Q: How does a binder grip a surface where acidic side chains and exposed backbone surround only a little hydrophobic area? That is the problem at this site on large ribosomal subunit protein eL18, from Euryarchaeota.

The target is: MPKQNPRLVSLIERLRERASDEGDVWNELASRLDSPSRSRAEVNVSKIERYADEGETVVVPGKVLGGGVLSKSVDVAAFDFSSSARDKIDDAGGEPVALDDFVDDADGSGVRVVR

The starting nanobody is: QLQLVESGGGLVQAGGSLRLSCTASGSVSRMGWFRQGPGKEREFVAYINYIKDSTYYADSVKGRFTISRDNAKNTLYLQMNSLKSEDTAVYYCAATTPDRPAIWVWGKGTRVTVSS

Structure prediction before any mutation:
């Protein structure tokens, strides 16, 4: 019961429900989000630039930060974004979305986890 | 549910041109083109963000391909010039909607073959 954020608790539950039918990516995301807050991903846009291919959807089980350069057009689903991260993703032509809004409609194919 | 209908694919000689069309059945927030060549993964080509009125191109097509739209017909175009054999692919129209801006809906695709 150490999680106090109701949004996060709900998201973890929804991810676990997806994982029961659809494989390991949803379970990995749930497990990483279910860890203590200091252990959750904090990913700069420069890491997204290094690992993502243009046109992919990147999923971050944590927060996206604005450090570095992003020139690739990639959609990013994450629990949270800094304002500079959101701006950089948007300026490069991608869509920054809350993972909450992504998990219900995504089919799980074509995603890349960056942590 | 949004439907996308592509047309304009075909066989064309290297150096030639072709124009693809895609008509959407409803409102879109982004609309564009992806392609999948033989034995390759699907790759981004170009799209328009309808909210920002901005365009984005893959490096491999910059200067050769032009994306445009006709809002009255709810139709997207891809003008492909200076075609190369490497452009041979099935070209898919794809779009997002305002309600689901990171969820792409796909057309059935239209085949483009560039012969040398």
């Amino acid at each position: 019961m150490p999680k106090q954020n109701p949004r996060l608790v709900s998201l973890i539950e929804r991810l676990r429900e997806r994982a029961s039918d659809e494989g390991d990516v949803w379970n990995e995301l749930a497990s990483r989000l279910d860890s203590p807050s200091r252990s959750r991903a904090e990913v700069n846009v420069s890491k997204i630039e290094r690992y993502a291919d243009e046109g992919e959807t990147v999923v971050v089980p944590g927060k996206v930060l604005g450090g570095g350069v992003l020139s690739k057009s990639v959609d990013v689903a994450a629990f949270d974004f800094s304002s500079s991260a959101r701006d950089k993703i948007d300026d490069a032509g991608g869509e920054p979305v809350a993972l909450d809004d992504f998990v219900d409609d995504a089919d799980g194919s074509g995603v890349r986890v960056v942590r | 549910q949004l439907q996308l209908v592509e047309s304009g694919g075909g066989l064309v000689q290297a150096g030639g041109s072709l124009r693809l069309s895609c008509t959407a059945s409803g409102s879109v927030s982004r609309m564009g083109w992806f392609r999948q060549g033989p034995g390759k993964e699907r790759e981004f080509v170009a799209y328009i963000n309808y909210i920002k009125d901005s365009t984005y191109y893959a490096d491999s097509v910059k200067g050769r391909f032009t994306i445009s739209r006709d809002n009255a017909k709810n139709t997207l175009y891809l003008q492909m010039n200076s075609l190369k054999s490497e452009d041979t692919a099935v070209y898919y129209c794809a779009a997002t909607t305002p309600d689901r801006p990171a969820i792409w809906v796909w057309g059935k695709g239209t085949r483009v073959t560039v012969s040398s």

A: Polar groups give up water on binding, so they need partners in return. Every structure and change in binding here is a computed prediction, unconfirmed by measurement. Numbering runs sequentially along each chain, with no antibody scheme. Each candidate makes one swap in the reference, the best binder so far.

Q: How does R100→H rank against the starting design?

A: Below it, as predicted. Binder R100 lies against target D105 and forms a salt bridge with it. Histidine, shorter and mostly neutral, probably cannot replace that bridge, though this candidate has no reliable pose.

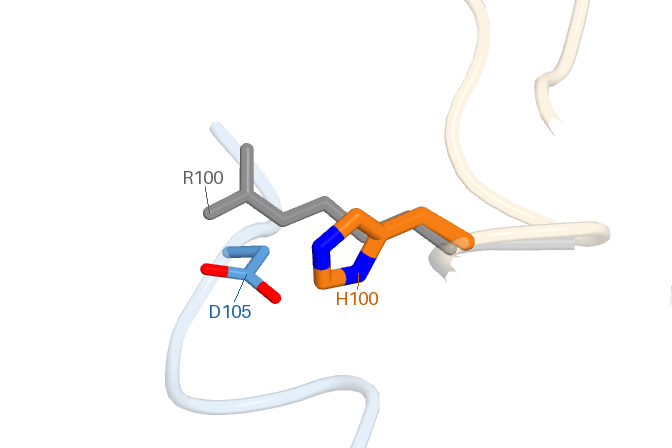
R100→H near target D105, with the old side chain gray, the new one orange and target residues blue. Only one of the repeated predictions is pictured each time, with dashes for its possible hydrogen bonds; some don't hold up in repeat predictions, and the text doesn't count them.

Q: What is the effect of R100→F?

A: Unfavourable: predicted binding suffers. Phenylalanine still rests against target D105, but the salt bridge is gone, suggesting that contact alone is no substitute for charge.

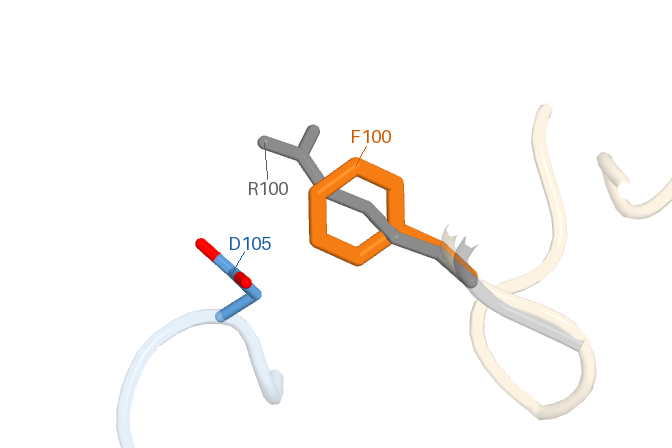
R100→F beside target D105.

Q: Is Y56→G likely to reinforce the interaction?

A: No, it is expected to undermine it. Binder Y56 covers target A92 and G93, whereas glycine makes no lasting contact. Binder Y47 also loses its hydrogen bonds to target S73 and the G93 backbone, and simply leans on S73, so the missing ring may have helped position it.

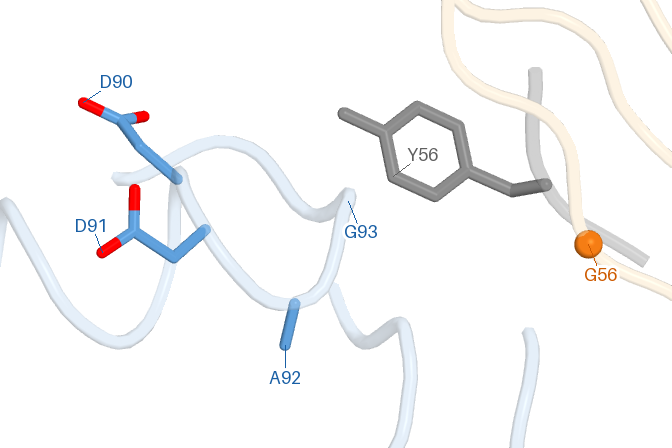
Y56→G with target D90, D91, A92 and G93.

Q: Which way, if any, does I103→R move binding?

A: Downward, in the prediction. Binder I103 nestles against target F102, D105 and A106. Arginine cannot be placed with confidence; its charged tip may suit this partly hydrophobic patch poorly.

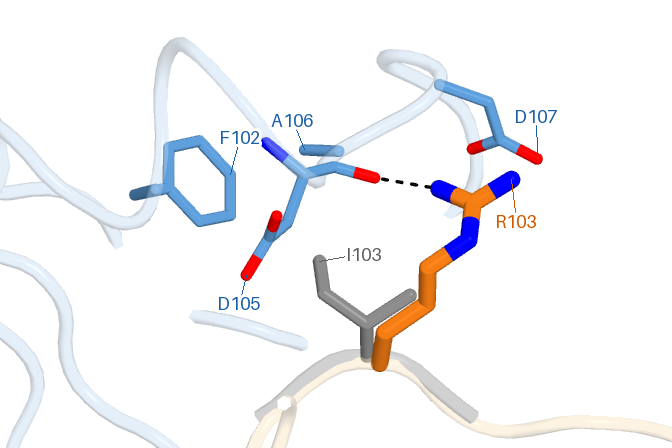
I103→R with target F102, D105, A106 and D107.

Q: Does R100→K tighten or loosen binding?

A: It tightens modelled binding, and this candidate becomes the reference. Lysine keeps both the packing and the salt bridge with target D105. That fits a need for positive charge, but the contacts do not explain its advantage over arginine.

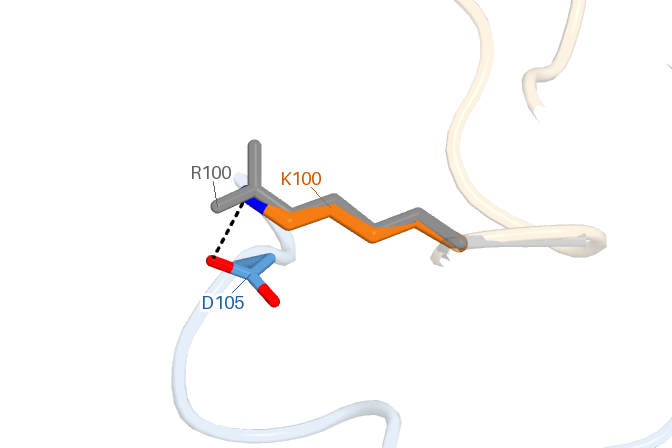
R100→K beside target D105.

Q: Where does I103→Y rank?

A: Far below the new reference in predicted binding. Isoleucine's fit against target F102, D105 and A106 gives way to an uncertain pose. Tyrosine's large, rigid ring may be the wrong shape for the space.

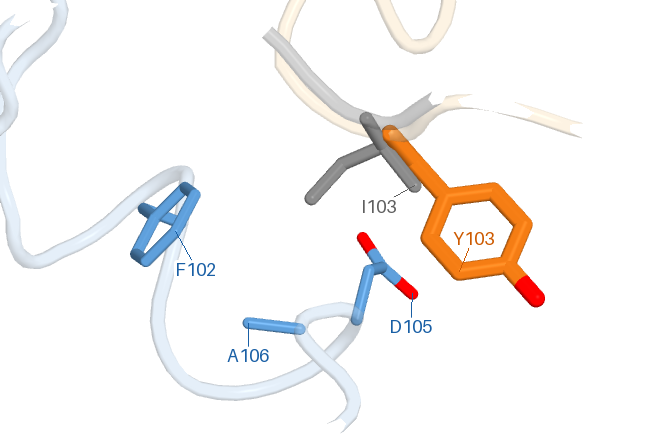
I103→Y laid onto the earlier design's pose, with target F102, D105 and A106.

Q: How would you characterise I103→K?

A: Very unfavourable: computed binding suffers greatly. Lysine hydrogen-bonds to the backbone of target D105, and binder K52 gains packing against target D90. Neither seems to repay the loss of isoleucine's packing on target F102, D105 and A106.

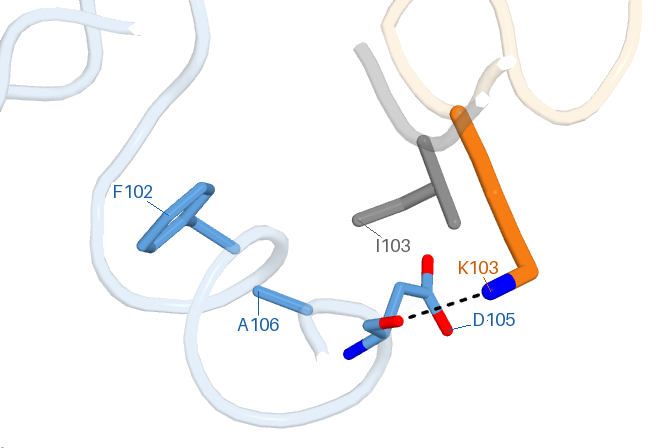
I103→K with target F102, D105 and A106.

Q: Should W104→K strengthen the interaction?

A: No, it is predicted to weaken it severely. Binder W104 hydrogen-bonds to target D75. Lysine could in principle pair with that acid, but no dependable pose emerges, so the indole's shape or bulk may matter.

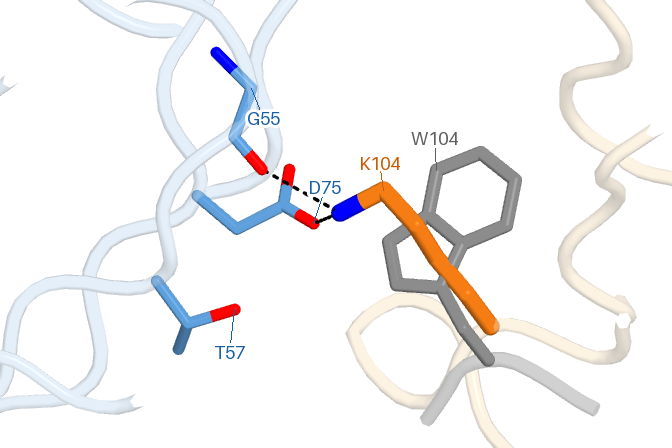
W104→K with target G55, T57 and D75.

Q: Where does I103→R take binding now that the binder carries K100?

A: Steeply downward, by the prediction. Again arginine has no trustworthy pose to replace isoleucine's contacts with target F102, D105 and A106. The nearby lysine does not appear to make it acceptable.

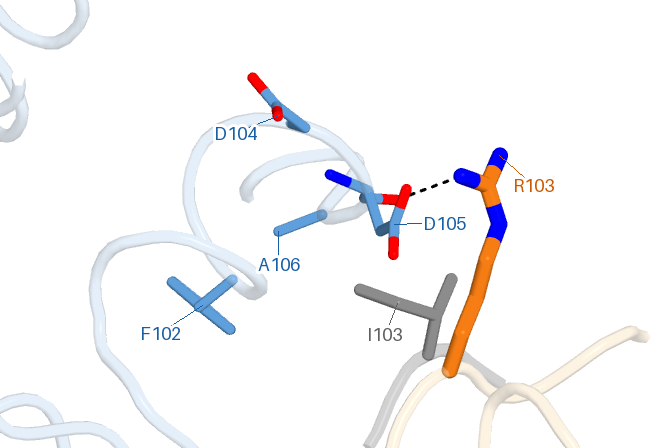
I103→R with target F102, D104, D105 and A106.

Q: Is binding tighter or looser with N49→Y?

A: Tighter, as modelled, and the swap joins K100 in the reference. Binder N49 has no steady contact, while tyrosine lies against target E95 and hydrogen-bonds to it. The longer reach apparently outweighs the loss of binder Y47's hydrogen bond to target S73.

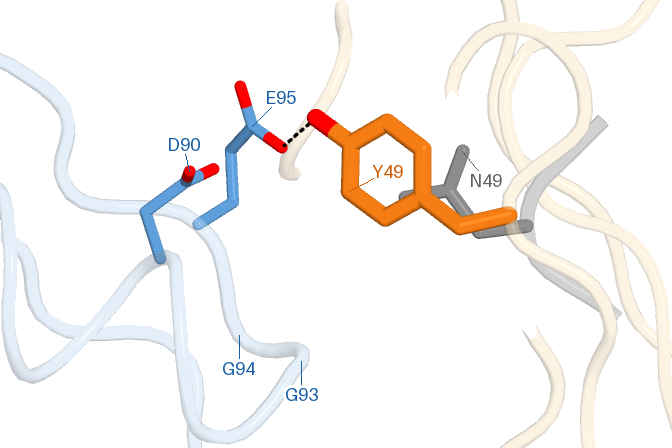
N49→Y with target D90, G93, G94 and E95.

Q: How does I103→K compare with this updated reference?

A: It is predicted to fall far below. Lysine now rests on target D105 but lacks isoleucine's contacts with target F102 and A106, which again points to the value of nonpolar packing.

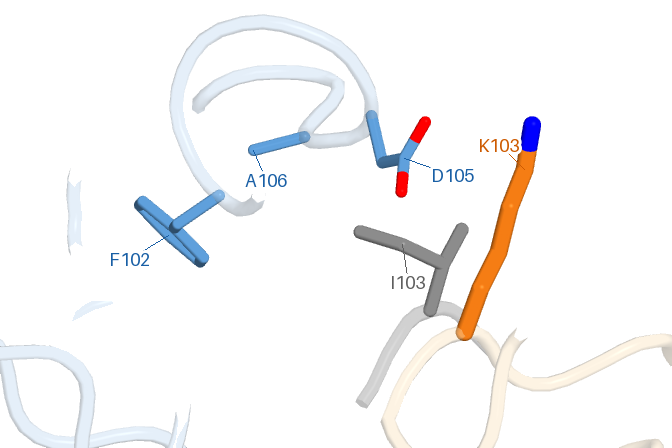
I103→K beside target F102, D105 and A106.

Q: What effect does R30→Q have?

A: A strongly unfavourable one on predicted binding. Binder R30 forms a salt bridge with target D75. Glutamine is polar but uncharged, so the lost pairing is a plausible cause, although its pose is unresolved.

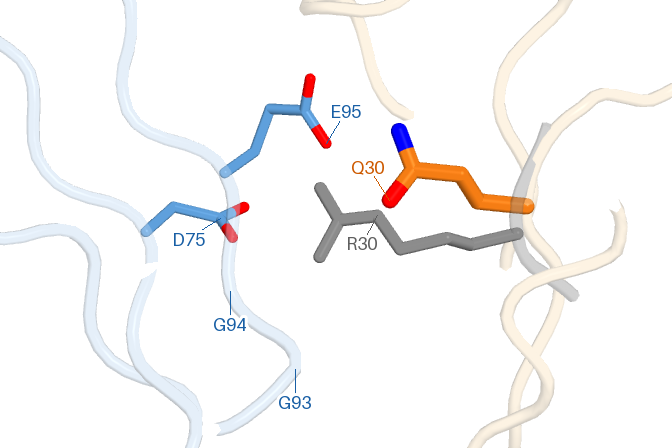
R30→Q laid onto the earlier design's pose, with target D75, G93, G94 and E95.

Q: Is the interaction reinforced by Y47→D?

A: No, it is expected to be badly undermined. Binder Y47 hydrogen-bonds to the backbone of target G93. Aspartate yields no convincing pose; it is probably too short, and it brings negative charge toward an acidic surface.

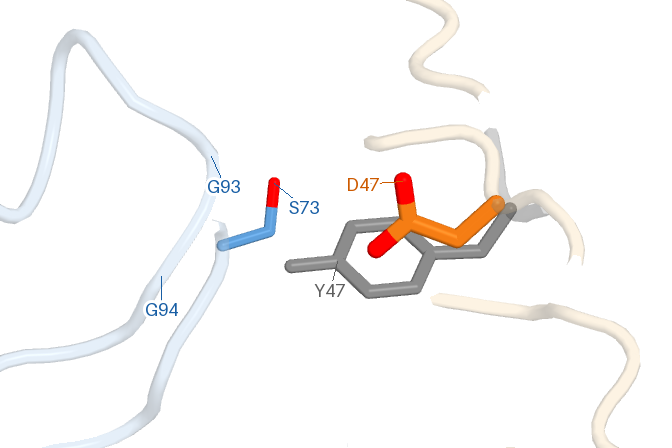
Y47→D laid onto the earlier design's pose, with target S73, G93 and G94.

Q: In what direction does A102→F move binding?

A: Sharply downward, as computed. Binder A102 sets its methyl group against target V97. Phenylalanine has no secure placement, and the likely trouble is crowding: a hydrophobic contact does not necessarily have room for more bulk.

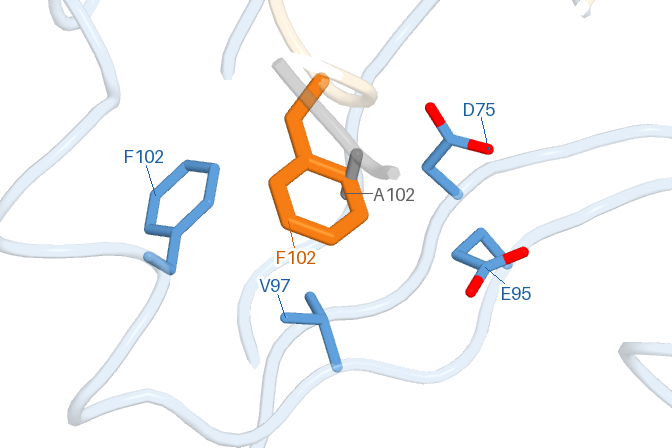
Binder A102→F with target D75, E95, V97 and F102.

Q: Does T55→A tighten or loosen the grip?

A: Seemingly neither, in the prediction, so the reference keeps T55. Neither threonine nor alanine touches the target consistently, which fits the lack of change.

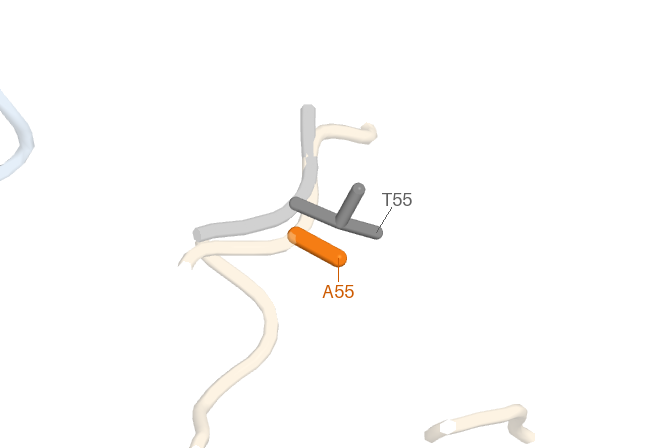
T55→A, with no target residue close enough to draw.

Q: How should R30→G be ranked?

A: Far below the reference, on predicted binding. Glycine removes the side chain that bridges to target D75 and leaves the pose uncertain. Together with the glutamine candidate, this suggests that the charge pair is an anchor.

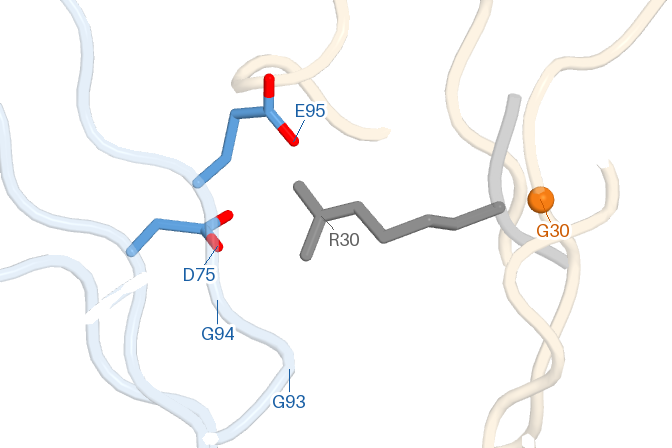
R30→G laid onto the earlier design's pose, with target D75, G93, G94 and E95.

Q: What does Y47→H do?

A: It is neutral: computed binding is about the same, and the reference keeps Y47. Histidine preserves the hydrogen bond to the backbone of target G93 and adds packing there, while binder R30 gains a hydrogen bond to that backbone. The extras bring no clear benefit, but the contrast with aspartate suggests that a hydrogen-bonding ring suits this position.

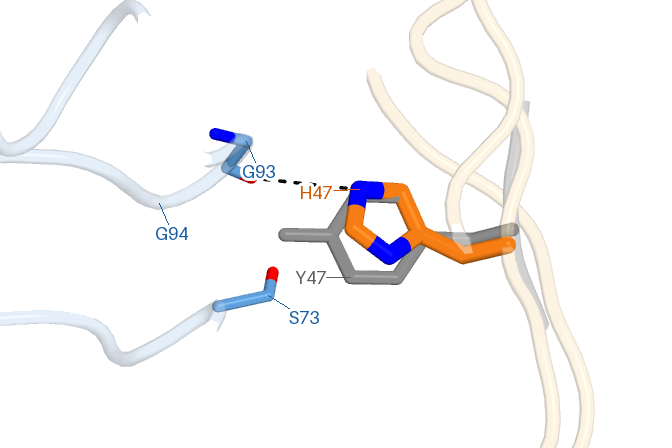
Y47→H with target S73, G93 and G94.

Q: Is I51→D likely to reinforce the interaction?

A: Yes, it is predicted to, and the swap is carried forward. Neither residue contacts the target steadily. However, binder Y49 gains packing on target G93 and hydrogen bonds to the backbone of target G93 and G94, while binder K52 loses its hydrogen bond to the backbone of target D90. The benefit may be indirect, through a shift in the binder's loop.

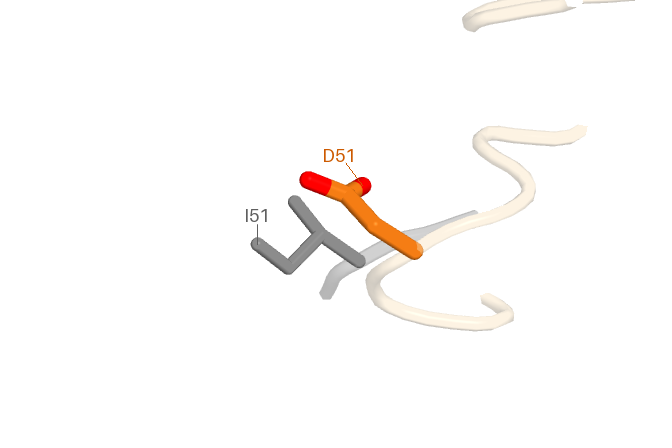
I51→D, with no target residue close enough to draw.

Q: Which way does K52→E send binding?

A: Far downward, according to the prediction. Binder K52 still forms a salt bridge with target D90. Glutamate gives no reliable pose, presumably because reversing the charge turns attraction into repulsion.

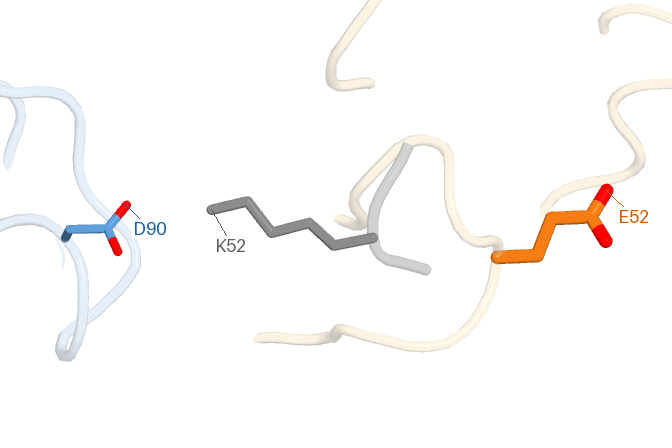
K52→E laid onto the earlier design's pose, with target D90.

Q: Which design comes out best overall?

A: The one carrying N49→Y/I51→D/R100→K. Its predicted binding is far better than the start's, and its interface is modelled with confidence.

Its sequence is: QLQLVESGGGLVQAGGSLRLSCTASGSVSRMGWFRQGPGKEREFVAYIYYDKDSTYYADSVKGRFTISRDNAKNTLYLQMNSLKSEDTAVYYCAATTPDKPAIWVWGKGTRVTVSS

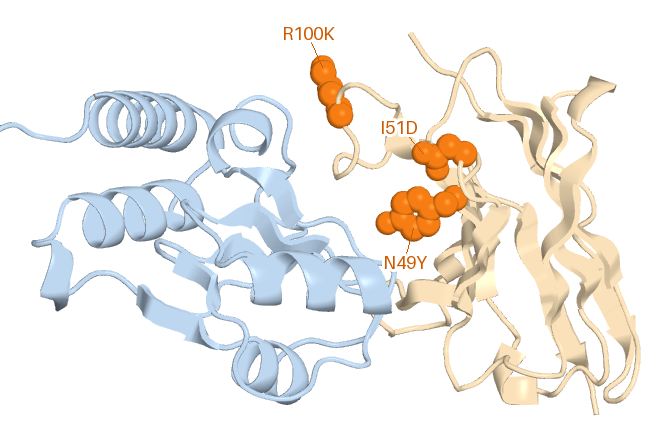
The whole final complex, with the target pale blue, the binder pale orange and the side chains that differ from the start as orange spheres.

Q: What does this target want from a binder?

A: The predictions favour positive charges placed opposite particular acids: binder R30 at target D75, binder K52 at target D90, and binder K100 at target D105, where lysine outranks arginine.

They also favour rings along the target stretch from A92 to E95. Binder Y56 supplies packing, binder Y49 both packs and hydrogen-bonds, and binder position 47 accepts tyrosine or histidine. Aspartate is preferred to isoleucine at binder position 51, away from direct contact.

At the hydrophobic patch, they favour compact nonpolar side chains: binder A102 against target V97, and binder I103 against target F102 and A106. Binder W104 is preferred to lysine, although its hydrogen bond to target D75 is absent from the final model.

They argue against removing or reversing the paired charges, stripping the ring from binder position 56, putting aspartate at 47, or forcing large rings into 102 and 103. Nor do they reward positive charge everywhere: even beside an acid, lysine and arginine are poor replacements for binder I103.